Scientist: The target is a DUF6415 family natural product biosynthesis protein from an unclassified Streptomyces.

Target sequence: MVNAAGVEGKTASVDTEKLRASAKSFLNSHQTLPRYETVQHAAHVFYGDLCRLIPEVEKLAERCDKDDVRGQVALVAAEEARRRSTEIERSGLTREFERVQRLARLVVALCDHYETLAGTAMCLVCDRPLGADEDTMPYDRVSPSGNSTRSGRIHSLCAEAVRRD

Starting minibinder sequence: QIKFTRNMTDKEFAEALKKLIELYRKRREEFDDDDDDIEDIFFEFAFSAFKIYRYFRNNGEPVPEAIESFNSLINKI

Predicted structure:
């Protein structure tokens, strides 16, 4: 059974699959300069998408340990997205089209960050989400063969279960 | 200085990436943002850094071309 993260969409206010698809469609469909109206509409859409995505990515990154590189990289992307989303419309269609292409690329990137951080927010023991209100602790999971180690977090209750086994 | 290689351990990779984020933020503070070429480099770094992390941590062994491309971008920061 595929991880039904889409089934868990009720924990997310944003449909990242839809937002990513829309941004990629714009990037792939407009290899040449489109009409101004098309660019203007896309600018509005992607600005709204970024306004929704940025706070959600930041919220998930805040749940990460300060040493968790995933959270830190996501925050860098969110910082750039905030900067780019507040830029004014450029003079001339070509420069504005390039600006809006950057917004679309940022939508895709933040969707990727959102999905990765949401997956990282899963307990390494029970594979259920680590809720914002739940007690969690660091945990290093060693692969069954012992060849690799993954660092993450687990529920404090899951730590008790591991010790009892 | 900072270079990613395919044989890095997870610990080495995380440490290198933390140092790179520090460098990025320091360089961000040092520049006036009137230079579109520098702004493009910062944009590409923010866009690309996570893709390399995913290759190391979530998608298995990194593709050598992705590592080489990312190291080239680092040299421009």
């Amino acid at each position: 059974m595929v991880n039904a993260a889409g089934v868990e969409g009720k924990t997310a206010s944003v449909d990242t699959e839809k937002l990513r698809a829309s941004a990629k469609s714009f990037l792939n469909s407009h290899q040449t300069l489109p009409r101004y109206e098309t660019v203007q509409h896309a600018a509005h859409v992607f600005y709204g998408d970024l306004c929704r995505l940025i706070p959600e990515v930041e919220k998930l990154a805040e749940r990460c340990d300060k040493d968790d590189v995933r959270g830190q990289v996501a925050l860098v992307a969110a910082e750039e997205a905030r900067r780019r989303s507040t830029e004014i419309e450029r003079s001339g269609l070509t420069r504005e089209f390039e600006r809006v292409q950057r917004l679309a690329r940022l939508v895709v990137a933040l969707c990727d960050h959102y999905e990765t951080l949401a997956g990282t927010a899963m307990c390494l023991v029970c594979d259920r989400p680590l809720g914002a209100d739940e007690d969690t602790m660091p945990y290093d999971r060693v692969s069954p063969s012992g060849n690799s180690t993954r660092s993450g977090r687990i529920h404090s209750l899951c730590a008790e279960a591991v010790r009892r086994d | 200085q900072i270079k990613f290689t395919r044989n890095m351990t997870d610990k080495e990779f995380a440490e290198a990436l933390k140092k790179l984020i520090e460098l990025y933020r320091k360089r961000r503070e040092e520049f006036d943002d009137d230079d579109d070429d520098i702004e493009d480099i910062f944009f590409e770094f923010a866009f690309s850094a996570f893709k390399i992390y995913r290759y190391f941590r979530n998608n298995g062994e990194p593709v050598p071309e992705a590592i080489e491309s990312f190291n080239s971008l680092i040299n421009k920061i």

Colleague: All structures and outcomes here are computed predictions, plausible but unconfirmed by measurement.

Scientist: The first trial is K18L. What does it do?

Colleague: Binder Lys18, in helix 1, rests against target Asp67 and forms a salt bridge with it. The modelled interface improves greatly with leucine, and this becomes the running best. Leu18 still touches Asp67 and also reaches target Val69 and Gln72, although binder Leu17 loses contact with target Val73. Broader nonpolar packing probably outweighs the salt bridge.

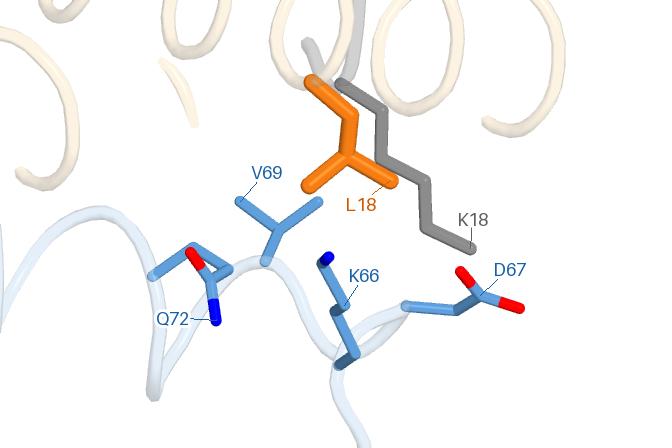
K18L beside target Asp67, Val69 and Gln72, with the old side chain gray, the new one orange and target residues blue. The close-ups each come from a single predicted structure, whose polar contacts are dashed; the description keeps to bonds found in a majority of the models.

Scientist: What about E39I, in helix 2?

Colleague: Binder Glu39 has a salt bridge and a backbone hydrogen bond with target Arg84, but lies near the like-charged target Glu80. The variant is a poorer predicted binder, so glutamate stays. Ile39 lies against target Arg84 and Arg102 with neither polar link, which suggests that packing is a poor substitute for pairing with arginine here.

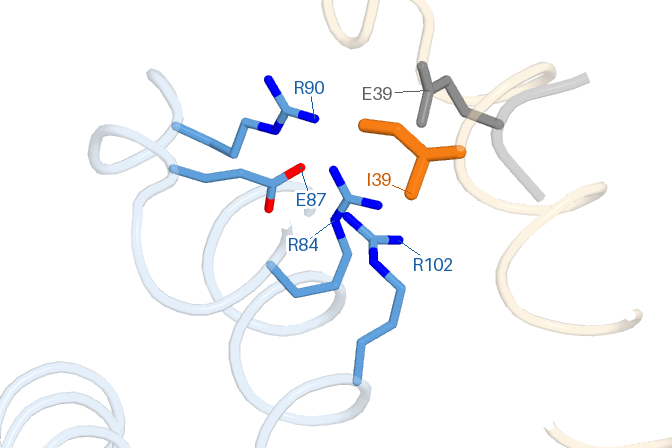
E39I with target Arg84, Glu87, Arg90 and Arg102.

Scientist: How does R28Y fare?

Colleague: Binder Arg28, in helix 1, pairs with target Glu80 and touches target Arg83, close to the positive charges of both Arg83 and Arg84. The calculation disfavors the edit, and it is dropped. Tyr28 touches and hydrogen-bonds to Arg83, but the salt bridge goes, as does the one from binder Glu39 to target Arg84. Binder Tyr24 also switches its hydrogen bond from Glu80 to Arg83. Disturbing this charged network seems to cost more than relieving repulsion gains.

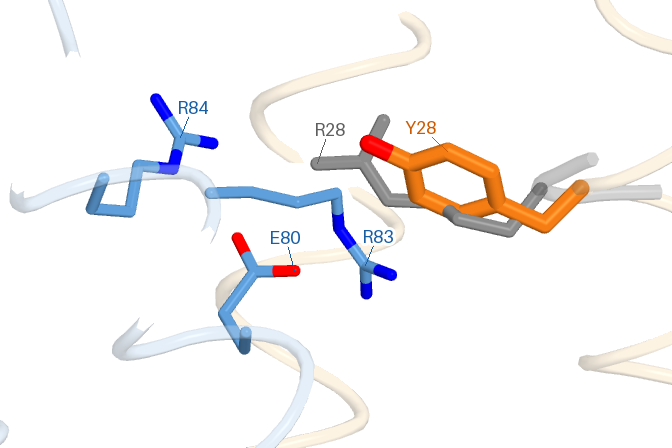
R28Y with target Glu80, Arg83 and Arg84.

Scientist: And F47Y?

Colleague: Binder Phe47, in helix 2, sits against target Arg105 and Ala109. Tyrosine is predicted to be tolerated, with no clear gain, so the running best keeps phenylalanine. Tyr47 has the same partners, suggesting that the ring does the work and the hydroxyl adds little.

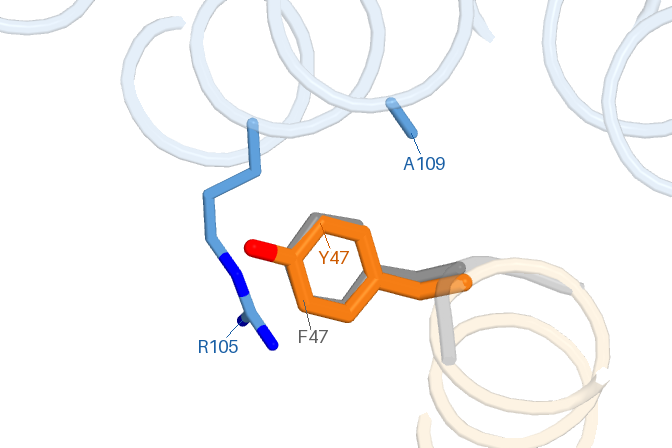
F47Y with target Arg105 and Ala109.

Scientist: What happens with Y24E and R25V together?

Colleague: In helix 1, binder Tyr24 covers target Val76 and hydrogen-bonds to target Glu80, while binder Arg25 hydrogen-bonds to target Gln72 and pairs with target Glu79. The combination is predicted to be severely damaging and is discarded. No reliable binding arrangement emerges, so the new contacts are unknown. Adding a negative charge and removing a positive one near these glutamates may cause repulsion, but neither edit can be blamed alone.

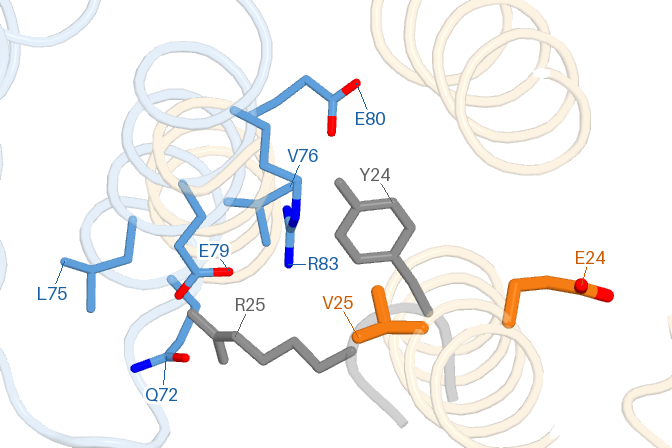
Y24E and R25V laid onto the earlier design's pose, with target Gln72, Val76, Glu79 and Glu80.

Scientist: What about Y24R on its own?

Colleague: This again replaces the binder tyrosine that meets target Val76 and Glu80. The result is a far poorer predicted binder, and Tyr24 stays. The variant cannot be placed on the target with confidence. Arginine might seem a match for Glu80, but a charge of either sign may be hard to accommodate beside the nonpolar Val76.

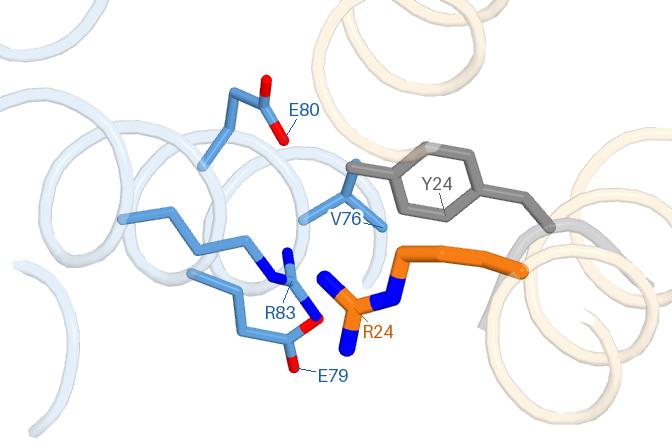
Y24R laid onto the earlier design's pose, with target Val76, Glu79, Glu80 and Arg83.

Scientist: What does E44D do?

Colleague: Binder Glu44, in helix 2, forms a salt bridge with target Arg105. The modelled interface deteriorates, so the edit is not kept. Asp44 has no lasting contact with the target. It carries the same charge but is one methylene shorter, probably too short to hold the arginine.

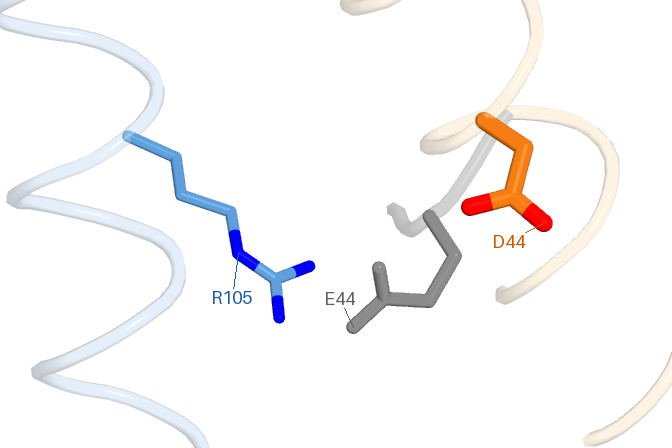
E44D with target Arg105.

Scientist: How do E22R and A46S fare as a pair?

Colleague: Binder Glu22, in helix 1, has no stable target partner, and binder Ala46, in helix 2, touches target Glu80. The pair is predicted to be advantageous, and both edits join K18L in the running best. Arg22 also lacks a partner, Ser46 still touches Glu80, and binder Phe47 now reaches target Leu106. That added packing may help, as might the change in charge, but the trial does not separate the two edits.

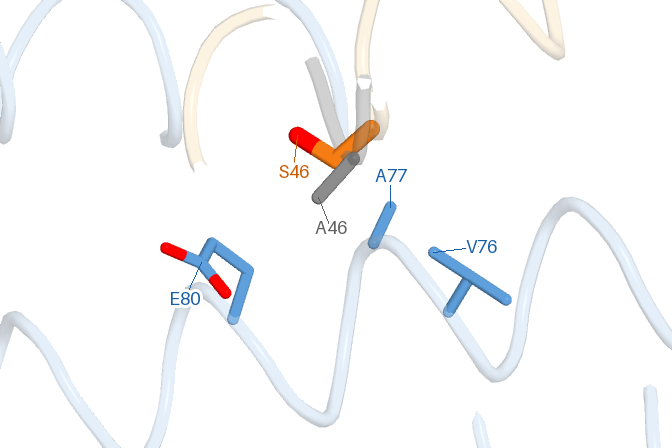
A46S with target Val76, Ala77 and Glu80.

Scientist: And F50L?

Colleague: Binder Phe50, in helix 2, lies against target Val73, Asp112 and His113. Leucine is strongly disfavored by the calculation and is not adopted. Leu50 retains Asp112 and His113 but loses Val73. The larger ring apparently spans these two helical stretches of the target in a way leucine cannot.

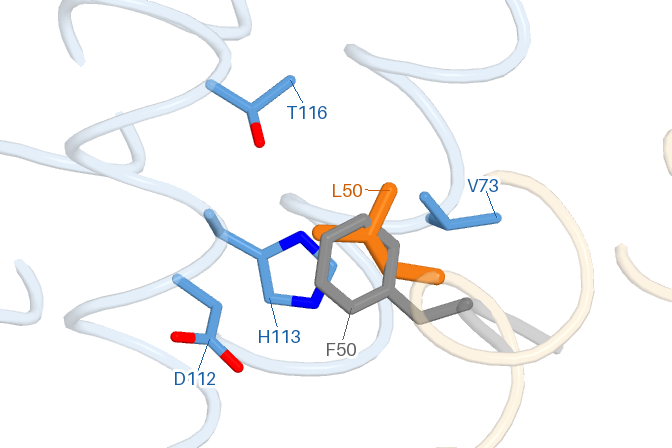
F50L with target Val73, Asp112, His113 and Thr116.

Scientist: What comes of E29A with F42A?

Colleague: Binder Glu29, in helix 1, makes no persistent target contact, and binder Phe42, in helix 2, only grazes target Glu80. The modelled interface deteriorates sharply, and neither edit is kept. Ala29 still has no partner, while the binder shifts and Ala42 settles against Glu80. Binder Phe43 loses target Arg84 and Arg102, and binder Glu44 loses its salt bridge. Phe42 may brace the binder's helices, though the effect of E29A cannot be separated out.

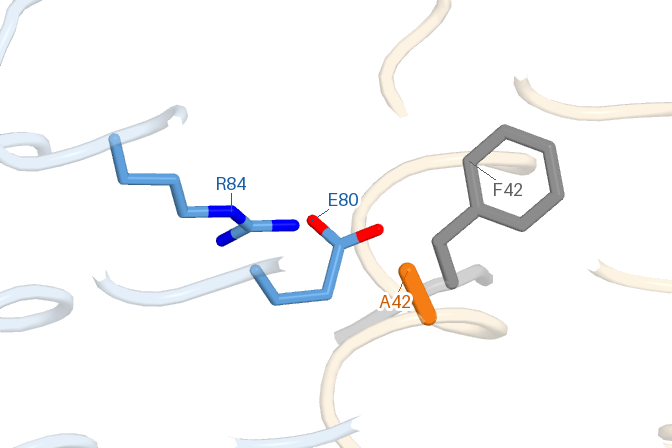
F42A with target Glu80 and Arg84, the old binder laid onto the new pose.

Scientist: What about Y24T?

Colleague: Binder Tyr24 still contacts target Val76 and hydrogen-bonds to target Glu80. Threonine is predicted to be tolerated, leaving the running best unchanged. Thr24 has no regular target contact, while binder Phe43 gains one with Glu80. The tyrosine's contacts therefore look dispensable in this design, and the earlier trouble at this position more likely came from introducing charge.

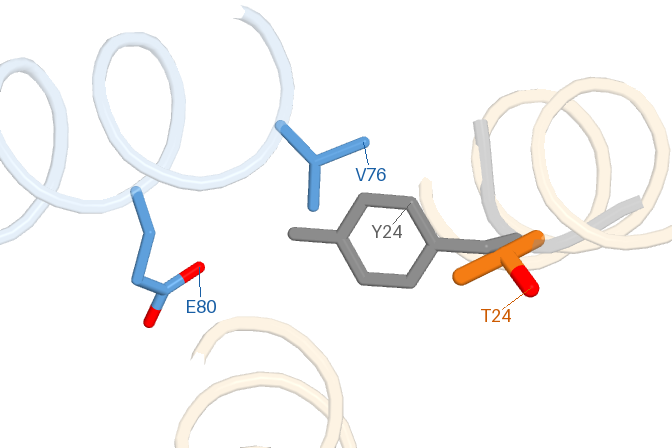
Y24T with target Val76 and Glu80.

Scientist: How about R25Y with D36N?

Colleague: Binder Arg25 has polar links to target Gln72 and Glu79, and binder Asp36, in helix 2, just brushes target Arg90 and Arg95. Predicted binding is essentially unchanged, and neither edit is carried forward. Tyr25 leans on target Val76, Asn36 has no stable partner, and binder Tyr24 adds packing against target Glu80. The new packing may offset the lost polar links.

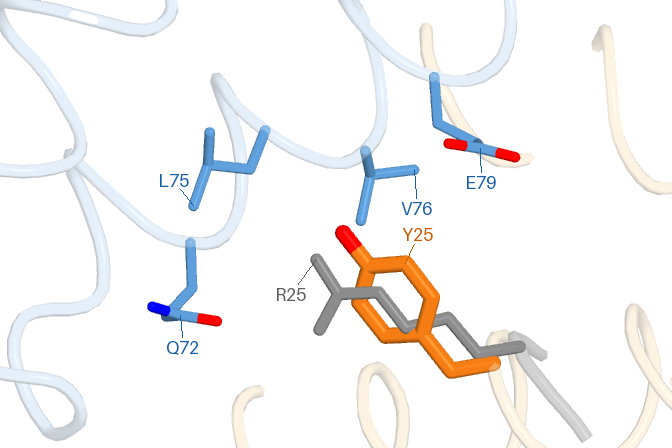
R25Y with target Gln72, Leu75, Val76 and Glu79.

Scientist: And F13S with P64Q?

Colleague: Neither binder Phe13, in helix 1, nor binder Pro64, in helix 3, consistently touches the target. The calculation is indifferent to the pair, so the running best stands. Neither replacement engages the target, although binder Ala14 gains contact with target Val69. Lying outside the interface probably explains the lack of effect.

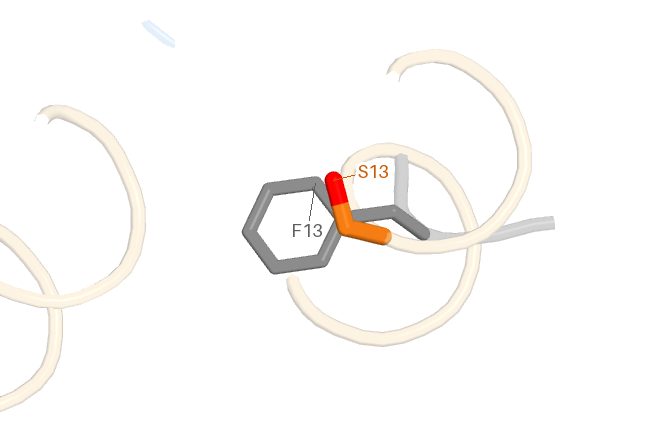
F13S, with no target residue near enough to draw.

Scientist: What does I21A do?

Colleague: Binder Ile21, in helix 1, nestles against target Gln72, Val73 and Val76. Alanine makes a much poorer predicted binder, so isoleucine stays. Ala21 reaches only Gln72, and the binder moves on the target. A methyl group is probably too small to cover the valines and hold the helix in position.

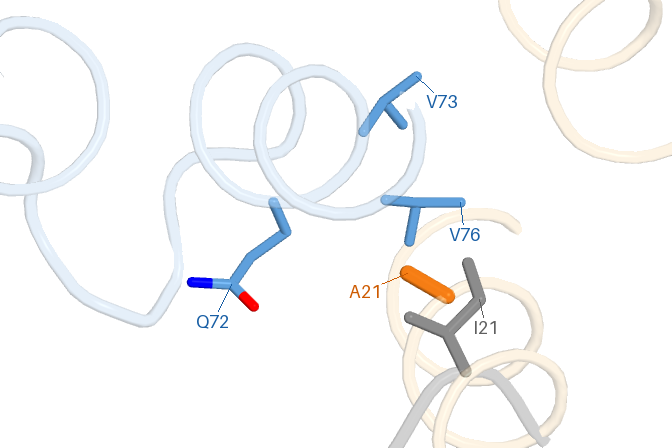
I21A with target Gln72, Val73 and Val76.

Scientist: What happens with A14L and F42A?

Colleague: Binder Ala14, in helix 1, lightly touches target Val69, as binder Phe42 does target Glu80. Together the edits are predicted to be very damaging, and both are dropped. Leu14 packs against Val69 and Ala42 only skims Glu80, but the pose changes. Binder Ile21 loses target Val76, binder Phe43 loses target Arg84, and binder Glu44 loses target Arg105. Both trials containing F42A displace the binder, which suggests a supporting role for the ring, although neither isolates it.

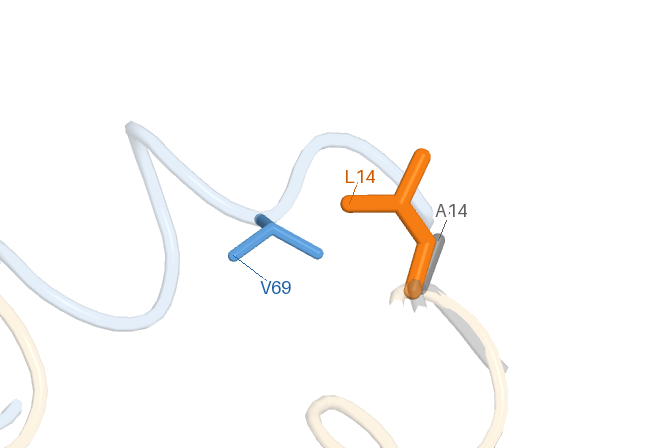
A14L with target Val69, the old binder laid onto the new pose.

Scientist: How does F43I fare?

Colleague: Binder Phe43, in helix 2, lies among target Arg84, Arg102, Arg105 and Leu106. The calculation heavily disfavors isoleucine, and phenylalanine remains. Ile43 keeps all of these but Arg105. Binder Glu39 trades its backbone hydrogen bond with Arg84 for packing, and binder Asp33 gains a salt bridge with target Arg83. A flat aromatic face, which can interact with arginine's charged group, probably suits this site better than a branched chain.

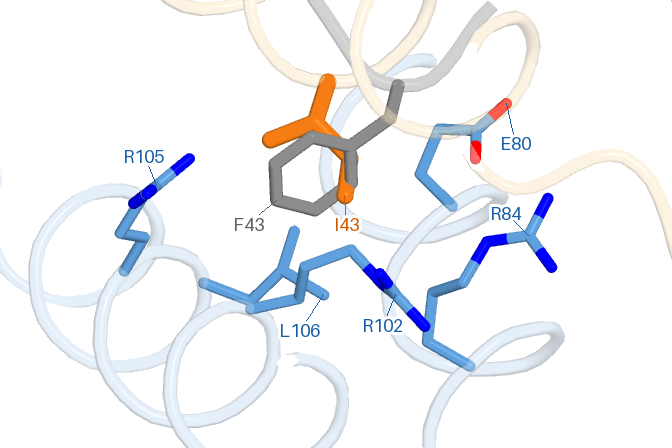
F43I with target Arg84, Arg102, Arg105 and Leu106.

Scientist: What does E44D do now that Arg22 and Ser46 are in the binder?

Colleague: Binder Glu44 still pairs with target Arg105. The edit is again predicted to be damaging and is left out. Asp44 finds no steady partner in this background either, supporting the idea that reach matters as well as charge.

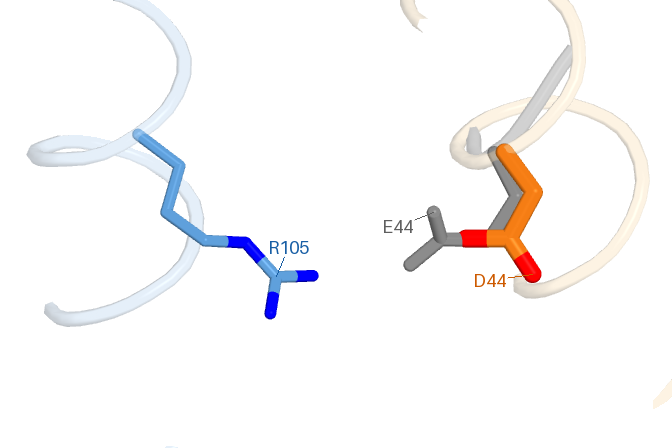
E44D beside target Arg105.

Scientist: Which design is best overall?

Colleague: The one carrying K18L, E22R and A46S. It is a far better predicted binder than the starting design, and its interface is modelled with confidence.

Final sequence: QIKFTRNMTDKEFAEALLKLIRLYRKRREEFDDDDDDIEDIFFEFSFSAFKIYRYFRNNGEPVPEAIESFNSLINKI

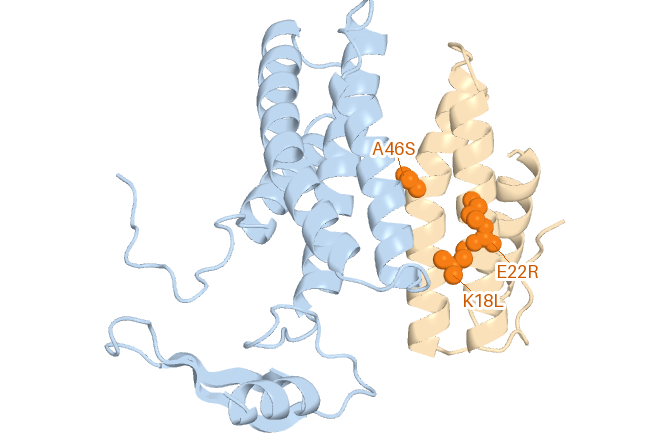
The whole final complex, with the target pale blue, the binder pale orange and the side chains changed by K18L, E22R and A46S as orange spheres.

Scientist: So what does this target want from a binder?

Colleague: The predictions favor sizeable nonpolar side chains on helix 1, with binder Leu18 and Ile21 covering the patch around target Val69, Val73 and Val76. On helix 2 they favor aromatic rings: binder Phe43 among the target's arginines, binder Phe50 between target Val73 and His113, and phenylalanine or tyrosine at binder position 47.

Around that core they favor salt bridges from binder Arg28, Glu39 and Glu44 to target Glu80, Arg84 and Arg105, respectively. Binder Arg22 and Ser46 are favored as a pair, and binder Phe42 seems worth retaining despite its slight contact. Binder positions 13, 25, 36 and 64 accept some change.

The calculations argue against shrinking binder Ile21, replacing the rings at 43 or 50 with aliphatic chains, shortening Glu44, or trading the charges at 28 and 39 for packing. At binder position 24 they accept neutral tyrosine or threonine, while both variants that put a charge there fare far worse.